Student: Which surface does this 94-residue minibinder cover on its target, an IDEAL domain-containing protein?

Target: MAQKFEIGEIVFVKTDLKAGYLYQNEIKTKGTYVSKSHKKYQGKFGIVQAYVRGGYELRFGAEYDMNSIYYDEMLEKFIDLVAKNIEVSTETSNLVRYLEIHNIQRCIDNALTTRMFETDRDGFNKLVDTYNELSKR

Starting binder: SRKIELELFEPGDRYYAPYKIVLEDDGDKITARFYESQGDGRWRLVDTATIDIDPDLEEQENLDRIIQKIKRKAKKKGYDVDDMLMYASFYDDN

Predicted structure:
């Protein structure tokens, strides 16, 4: 109920983050003031890596931002952003889907290396299901 | 009757907060208390600050006013937290 985004989900860090503003989670129990790291990654797409302190740690390509926690008011789901911007080109949509598939493939490769199917079968099955869903689009 | 706890962390260390700021809003005023961790679960009060809430300003603007004030007071006592991360917990005692 409190967790709005799933691990592995692509989110967008809003471009209008304001210094001196307190950004909160959906249920308004936790939050943060904007840091230099939040400002560095505003306007970027990140991948949810962890849910901690009522917020999210994000990875931006090769950079994993372990220094900042992002809260719901700072983020948009990729799909909601697309719905608001009806003019997303086919090329842009394909590129984003390619990046999502690539990331999930890397997660599956890591899970196979660590034998996740033996230690966390449900977690492994979710990774495979996510890959299959993204591949159909 | 609102209370906000702000835990202050060095960049890269989200598990240990050496300081915290407690904000209490009584409807007319906001009081900030700056604490230093003693390392044993206890907190030492370093300084306090108060502002009168300006009804012409938005809530976030009044919060920024009191936070800047208490940070300046703490800095005069040797506690420079300008580059620290602030994570908030909200409490409602209504």

Tutor: It covers the target strand around G31 and neighbouring loops. Binder strand 5 pairs with the backbone from T29 to Y33, helix 1 meets Y21 and L22, and strand 1 reaches R53. All structures and outcomes here are computed predictions, not assay results.

Student: Mutated positions are the binder's, and their partners the target's. What about Y87F? Y87 touches T32, I69 and Y71, and hydrogen-bonds to I69's backbone.

Tutor: Predicted binding is essentially unchanged, so the starting design remains the current lead. F87 keeps T32 and I69 but loses Y71 and the hydrogen bond, suggesting the hydroxyl adds little.

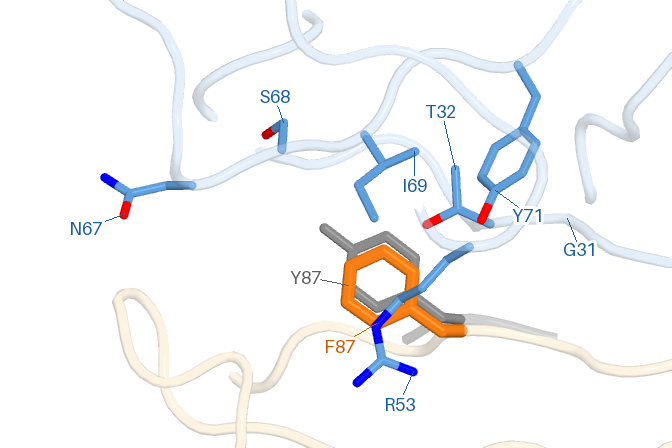
Y87F near T32, I69 and Y71, with the old side chain gray, the new orange and target residues blue. These views use one predicted model apiece and draw its polar contacts as dashes; the text goes by what most predictions agree on, which may be fewer bonds.

Student: And F9E? In strand 1, F9 lies against R53.

Tutor: The modelled interaction gets much weaker, and no reliable pose emerges. Glutamate could pair with arginine in principle, but the ring's packing, against the target or within the binder, may matter more.

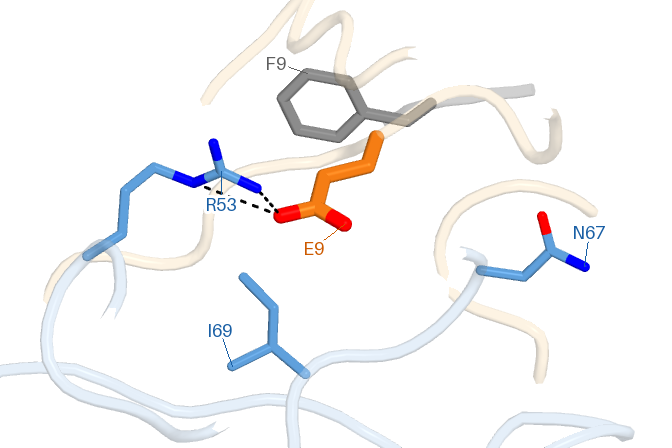
F9E near target R53, N67 and I69.

Student: L85 in strand 5 only grazes S35 and N67. What does L85N do?

Tutor: Predicted binding is improved, making this the current lead. N85 hydrogen-bonds to N67's backbone, although binder G12 loses its bond to N67. An amide probably suits this polar loop better than leucine.

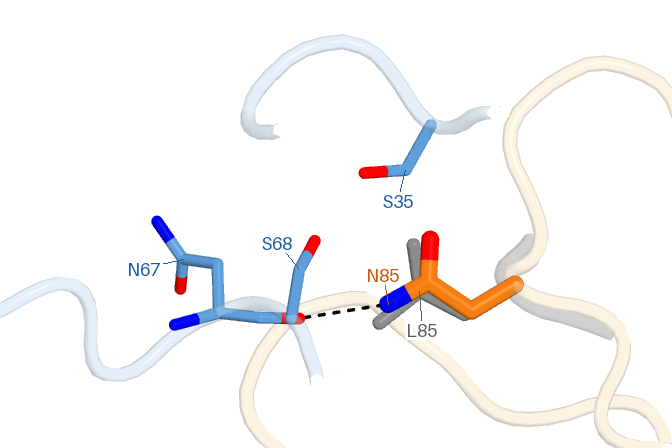
L85N beside target S35, N67 and S68.

Student: What if N85G then replaces that asparagine bonded to N67?

Tutor: Predicted binding is reduced, so N85 stays. Glycine makes no lasting contact, and its flexibility may also loosen the strand.

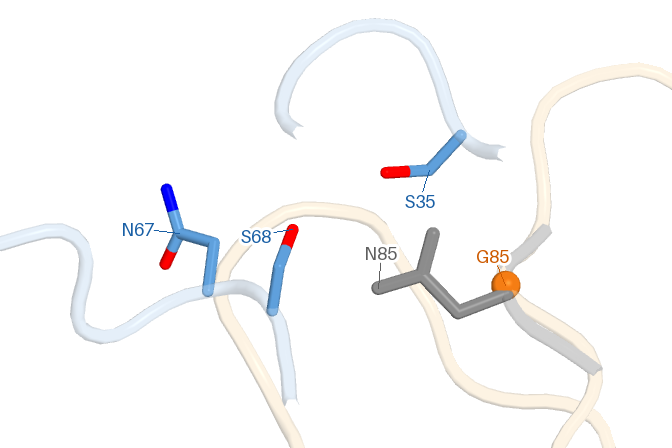
N85G beside target S35, N67 and S68.

Student: What about V81M, at a loop position with no stable target contact?

Tutor: The modelled interaction stays about the same, and V81 is kept. Methionine does not engage the target either.

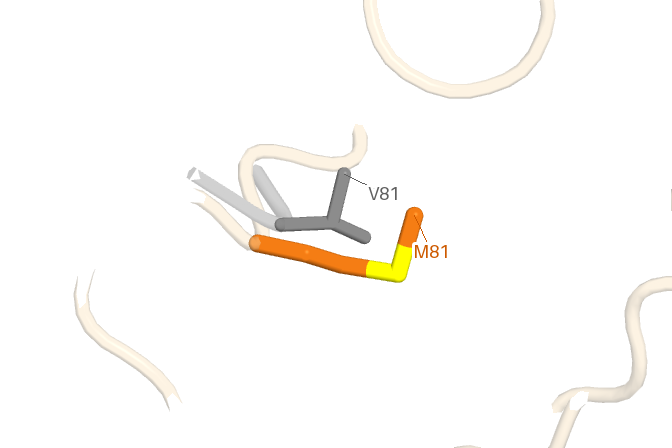
V81M, with no target residue close enough to draw.

Student: The next step combines R14F, D64H and S89Y. Loop residue R14 forms a salt bridge with E57, bonds to M66's backbone and touches I69. D64 in helix 1 meets G20, and S89 hydrogen-bonds to K30.

Tutor: Predicted binding is greatly reduced. F14 contacts S68 and I69, with a backbone bond to R53; H64 still meets G20; Y89 leans on K30 and bonds to R53. Losing the salt bridge may hurt, but no mutation is isolated.

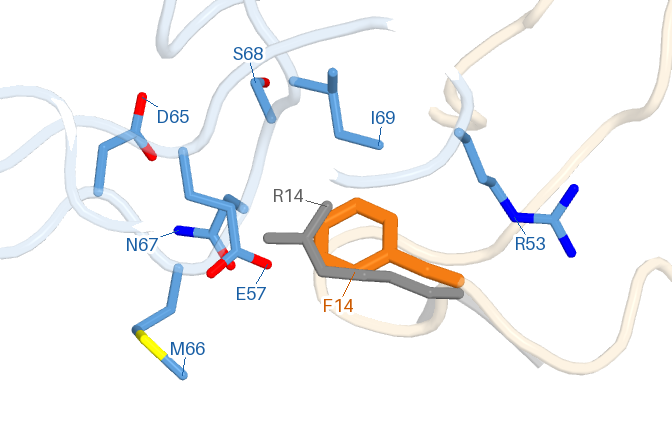
R14F near target E57, M66 and I69.

Student: How about R2Y, Q60L and M86N? R2 has no regular partner. Q60 in helix 1 rests on Y21 and L22, bonding to L22's backbone. M86 covers Y33, and its backbone bonds to T32 and Y33.

Tutor: Together they make the modelled interaction far weaker, with no dependable placement. Leucine cannot form Q60's side-chain hydrogen bond, and asparagine is a poor strand former, so either could contribute.

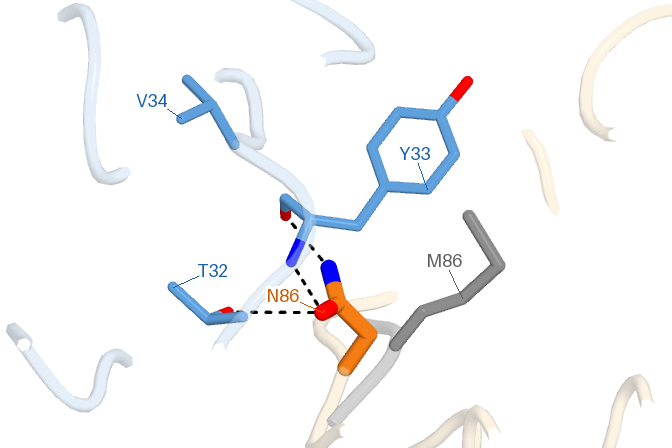
M86N beside target T32, Y33 and V34.

Student: And F90L? F90 sits among L22, Q24, T29 and K30, pairing backbones with T29.

Tutor: The modelled interaction gets stronger, and L90 joins N85 in the current lead. Leucine keeps those contacts except Q24. A smaller hydrophobic group may fit more comfortably, though the contacts alone don't explain the gain.

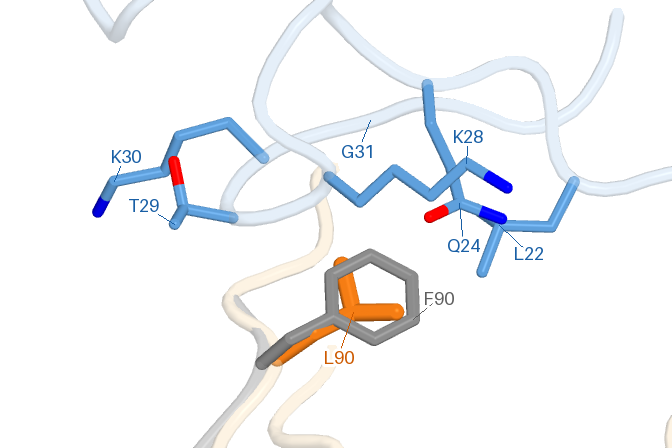
F90L among target L22, Q24, T29 and K30.

Student: What happens with M86V, Y87L and S89D, all in strand 5? M86 holds T32 and Y33, Y87 now touches T32 and I69, and S89 bonds to K30.

Tutor: Predicted binding is improved, and all three enter the current lead. V86 keeps the T32 bond and Y33 packing, L87 meets R53 and I69, and D89 forms salt bridges with K30 and R53. Some contacts go, including binder F9's with R53 and binder D83's with K36. Charge matching and valine's preference for strands plausibly help, but the credit belongs to the set.

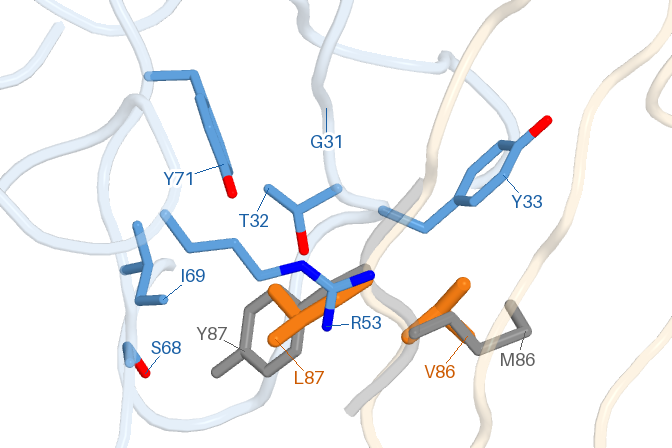
Y87L and M86V near target T32, Y33, R53 and I69.

Student: Loop residue G12 just brushes N67. Does G12F matter?

Tutor: It leaves predicted binding about unchanged and is not kept. The ring also only brushes N67, apparently finding nothing to grip.

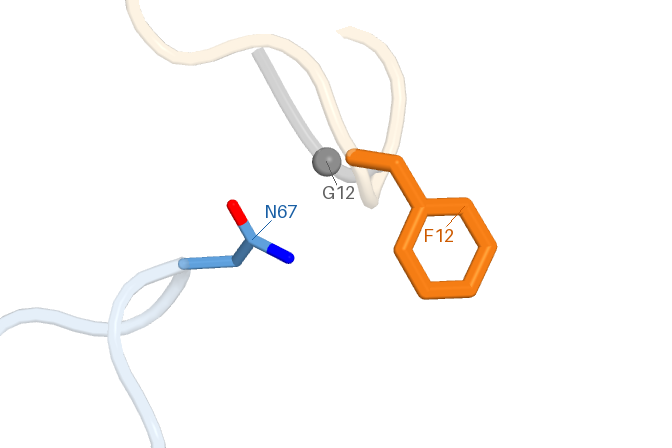
G12F near target N67.

Student: And A88L? A88 lies against G31, and their backbones pair.

Tutor: Predicted binding is sharply reduced. L88 retains the pairing and reaches L22, but binder L87 loses I69, and L90 loses L22 and K30. Despite new contacts from binder F9, P11 and G12, the bulk seems to disturb how the strand sits.

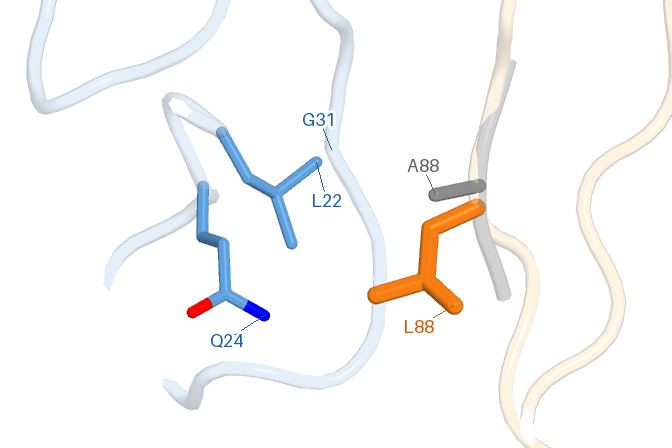
A88L beside target L22, Q24 and G31.

Student: What about Q60H alone? Q60 still contacts Y21 and L22 and bonds to L22's backbone.

Tutor: The modelled interaction gets weaker. Histidine keeps Y21 but loses L22 entirely. Glutamine's flexible amide probably reaches that backbone in a way the ring cannot.

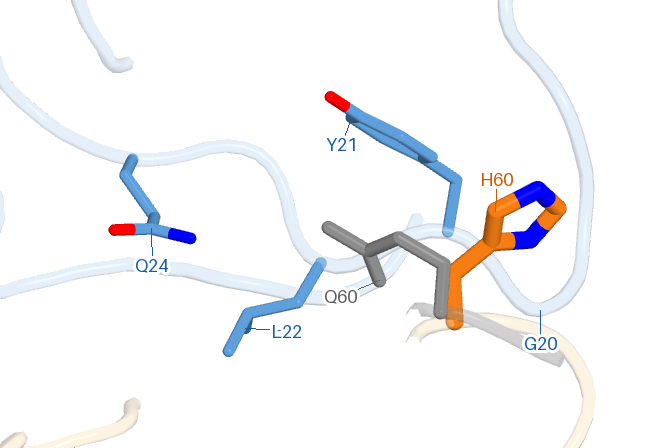
Q60H beside target Y21 and L22.

Student: Next come G12Q, R14H and A88S. G12 skims N67, R14 engages E57, M66 and I69, and A88 pairs with G31.

Tutor: This step reduces predicted binding greatly. Q12 still skims N67, H14 bonds to the M66 and N67 backbones, and S88 adds a bond to G31. These bonds may not repay the lost E57 salt bridge, though the effects cannot be separated.

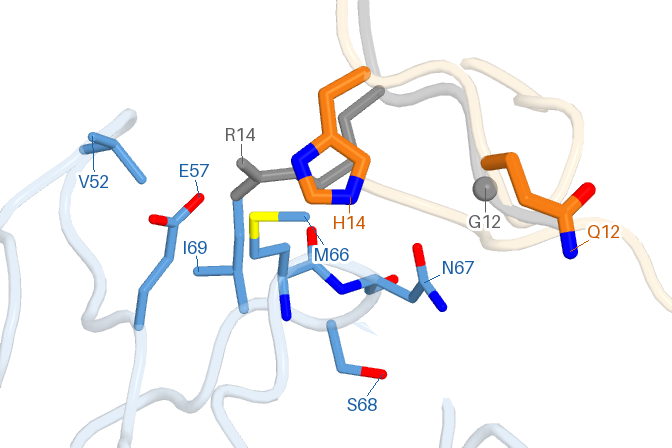
R14H and G12Q near target E57, M66 and N67.

Student: And L6I, Q60M and A88T? L6 in strand 1 touches Y33, Q60 holds Y21 and L22, and A88 faces G31.

Tutor: The modelled interaction becomes much weaker, leaving no trustworthy pose. Losing the amide at 60 and crowding position 88 would both fit the earlier single mutations.

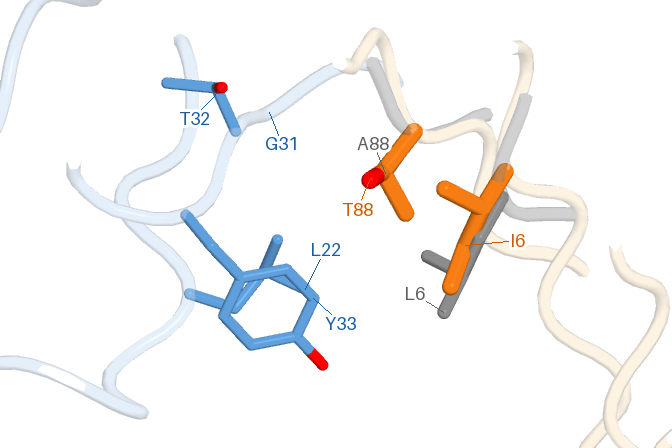
A88T and L6I near target L22, G31 and Y33.

Student: What of Q60W, D64Y and D89Q? Q60 bonds to L22, D64 now hardly reaches G20, and D89 bridges K30 and R53.

Tutor: Predicted binding is heavily reduced. Both rings contact G20, and W60 keeps Y21 but not L22. Q89 hydrogen-bonds to K30 and T29's backbone. The new contacts probably cannot replace the L22 bond and the salt bridges.

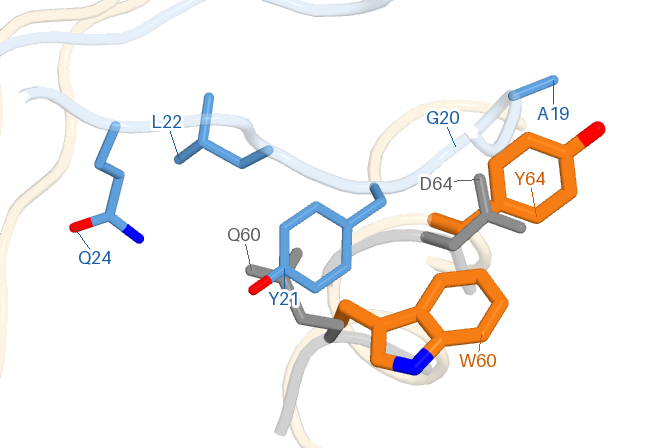
Q60W and D64Y near target G20, Y21 and L22.

Student: And D64N alone, at that marginal contact with G20?

Tutor: Predicted binding is effectively unchanged, so D64 stays. N64 is just as peripheral, suggesting the charge here matters little.

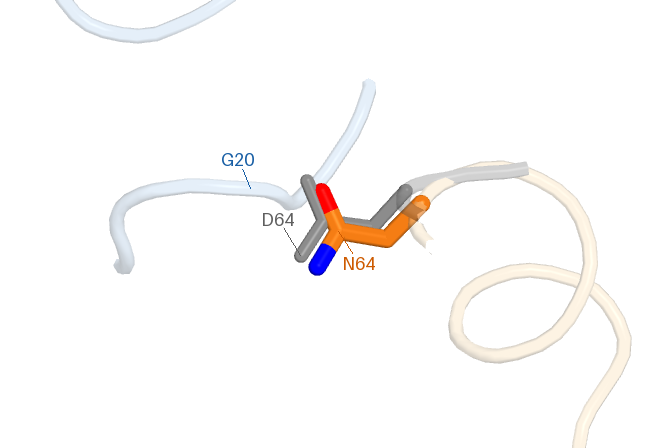
D64N near target G20.

Student: How do G12Y, L87W and A88S fare? G12 grazes N67, L87 contacts R53 and I69, and A88 rests on G31.

Tutor: The modelled interaction gets far weaker, and the binder's placement is uncertain. Tryptophan may be too bulky, or serine too polar, but there are no reliable contacts to judge by.

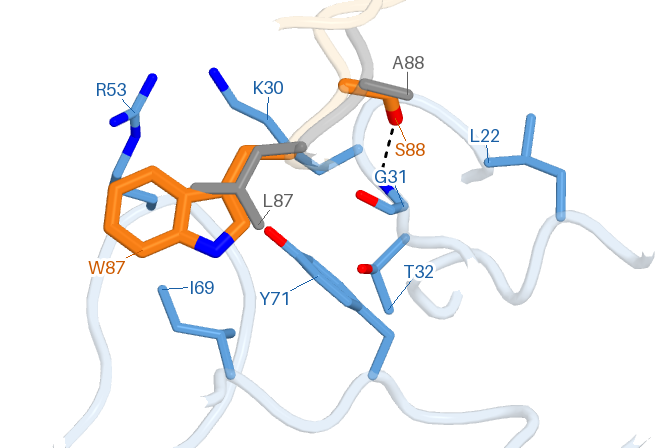
L87W and A88S near target G31, R53 and I69.

Student: And L63V, N85R and A88L? L63 in helix 1 scarcely meets Y33, N85 now only brushes S35 and N67, and A88 pairs with G31.

Tutor: Predicted binding is reduced by a large margin. V63 touches G20 and Y33, R85 engages E57, M66 and I69, and L88 adds L22. Meanwhile binder Q60 loses L22, and R14 loses its M66 bond. The larger side chains may displace existing partners, and A88L is already costly alone.

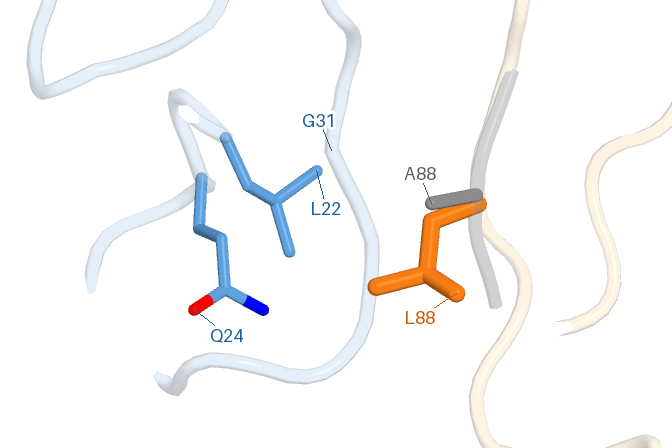
A88L near target L22, Q24 and G31.

Student: Which design comes out best, and what does this target want?

Tutor: The current lead, carrying L85N, M86V, Y87L, S89D and F90L, has greatly improved predicted binding over the start and a confidently modelled interface.

Final binder: SRKIELELFEPGDRYYAPYKIVLEDDGDKITARFYESQGDGRWRLVDTATIDIDPDLEEQENLDRIIQKIKRKAKKKGYDVDDMNVLADLYDDN

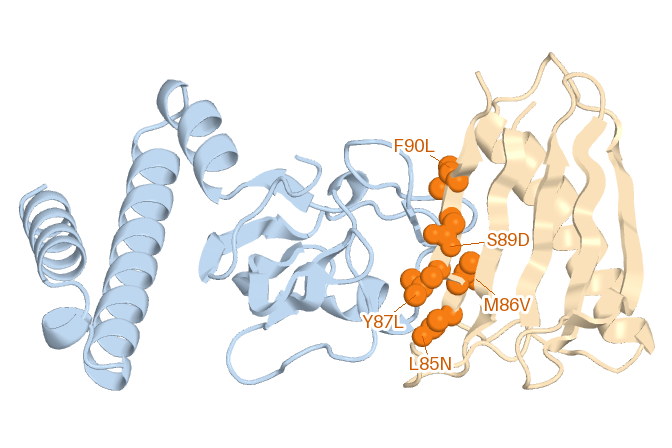
The final complex, with the target pale blue, the binder pale orange and changed side chains as orange spheres.

Tutor: The predictions favor a binder strand that hydrogen-bonds along target T29 to T32 and carries compact side chains. They prefer alanine at 88 against G31, leucine over phenylalanine at 90 beside L22, and asparagine at 85, although its N67 bond does not persist. As a set, they favor valine at 86 on Y33, leucine at 87 on I69, and aspartate at 89 between the positive K30 and R53.

Around that strand, they favor glutamine at 60 for L22's backbone and, on evidence from combined mutations only, arginine at 14 for E57. Binder L6 and I67 also cover Y33, and E7 pairs with R53. The single mutations at 12, 64 and 81 make little predicted difference. The models argue against bulk at 88, glycine at 85, glutamate at 9, and trading well-placed polar partners for larger rings, since added contacts can come with weaker predicted binding.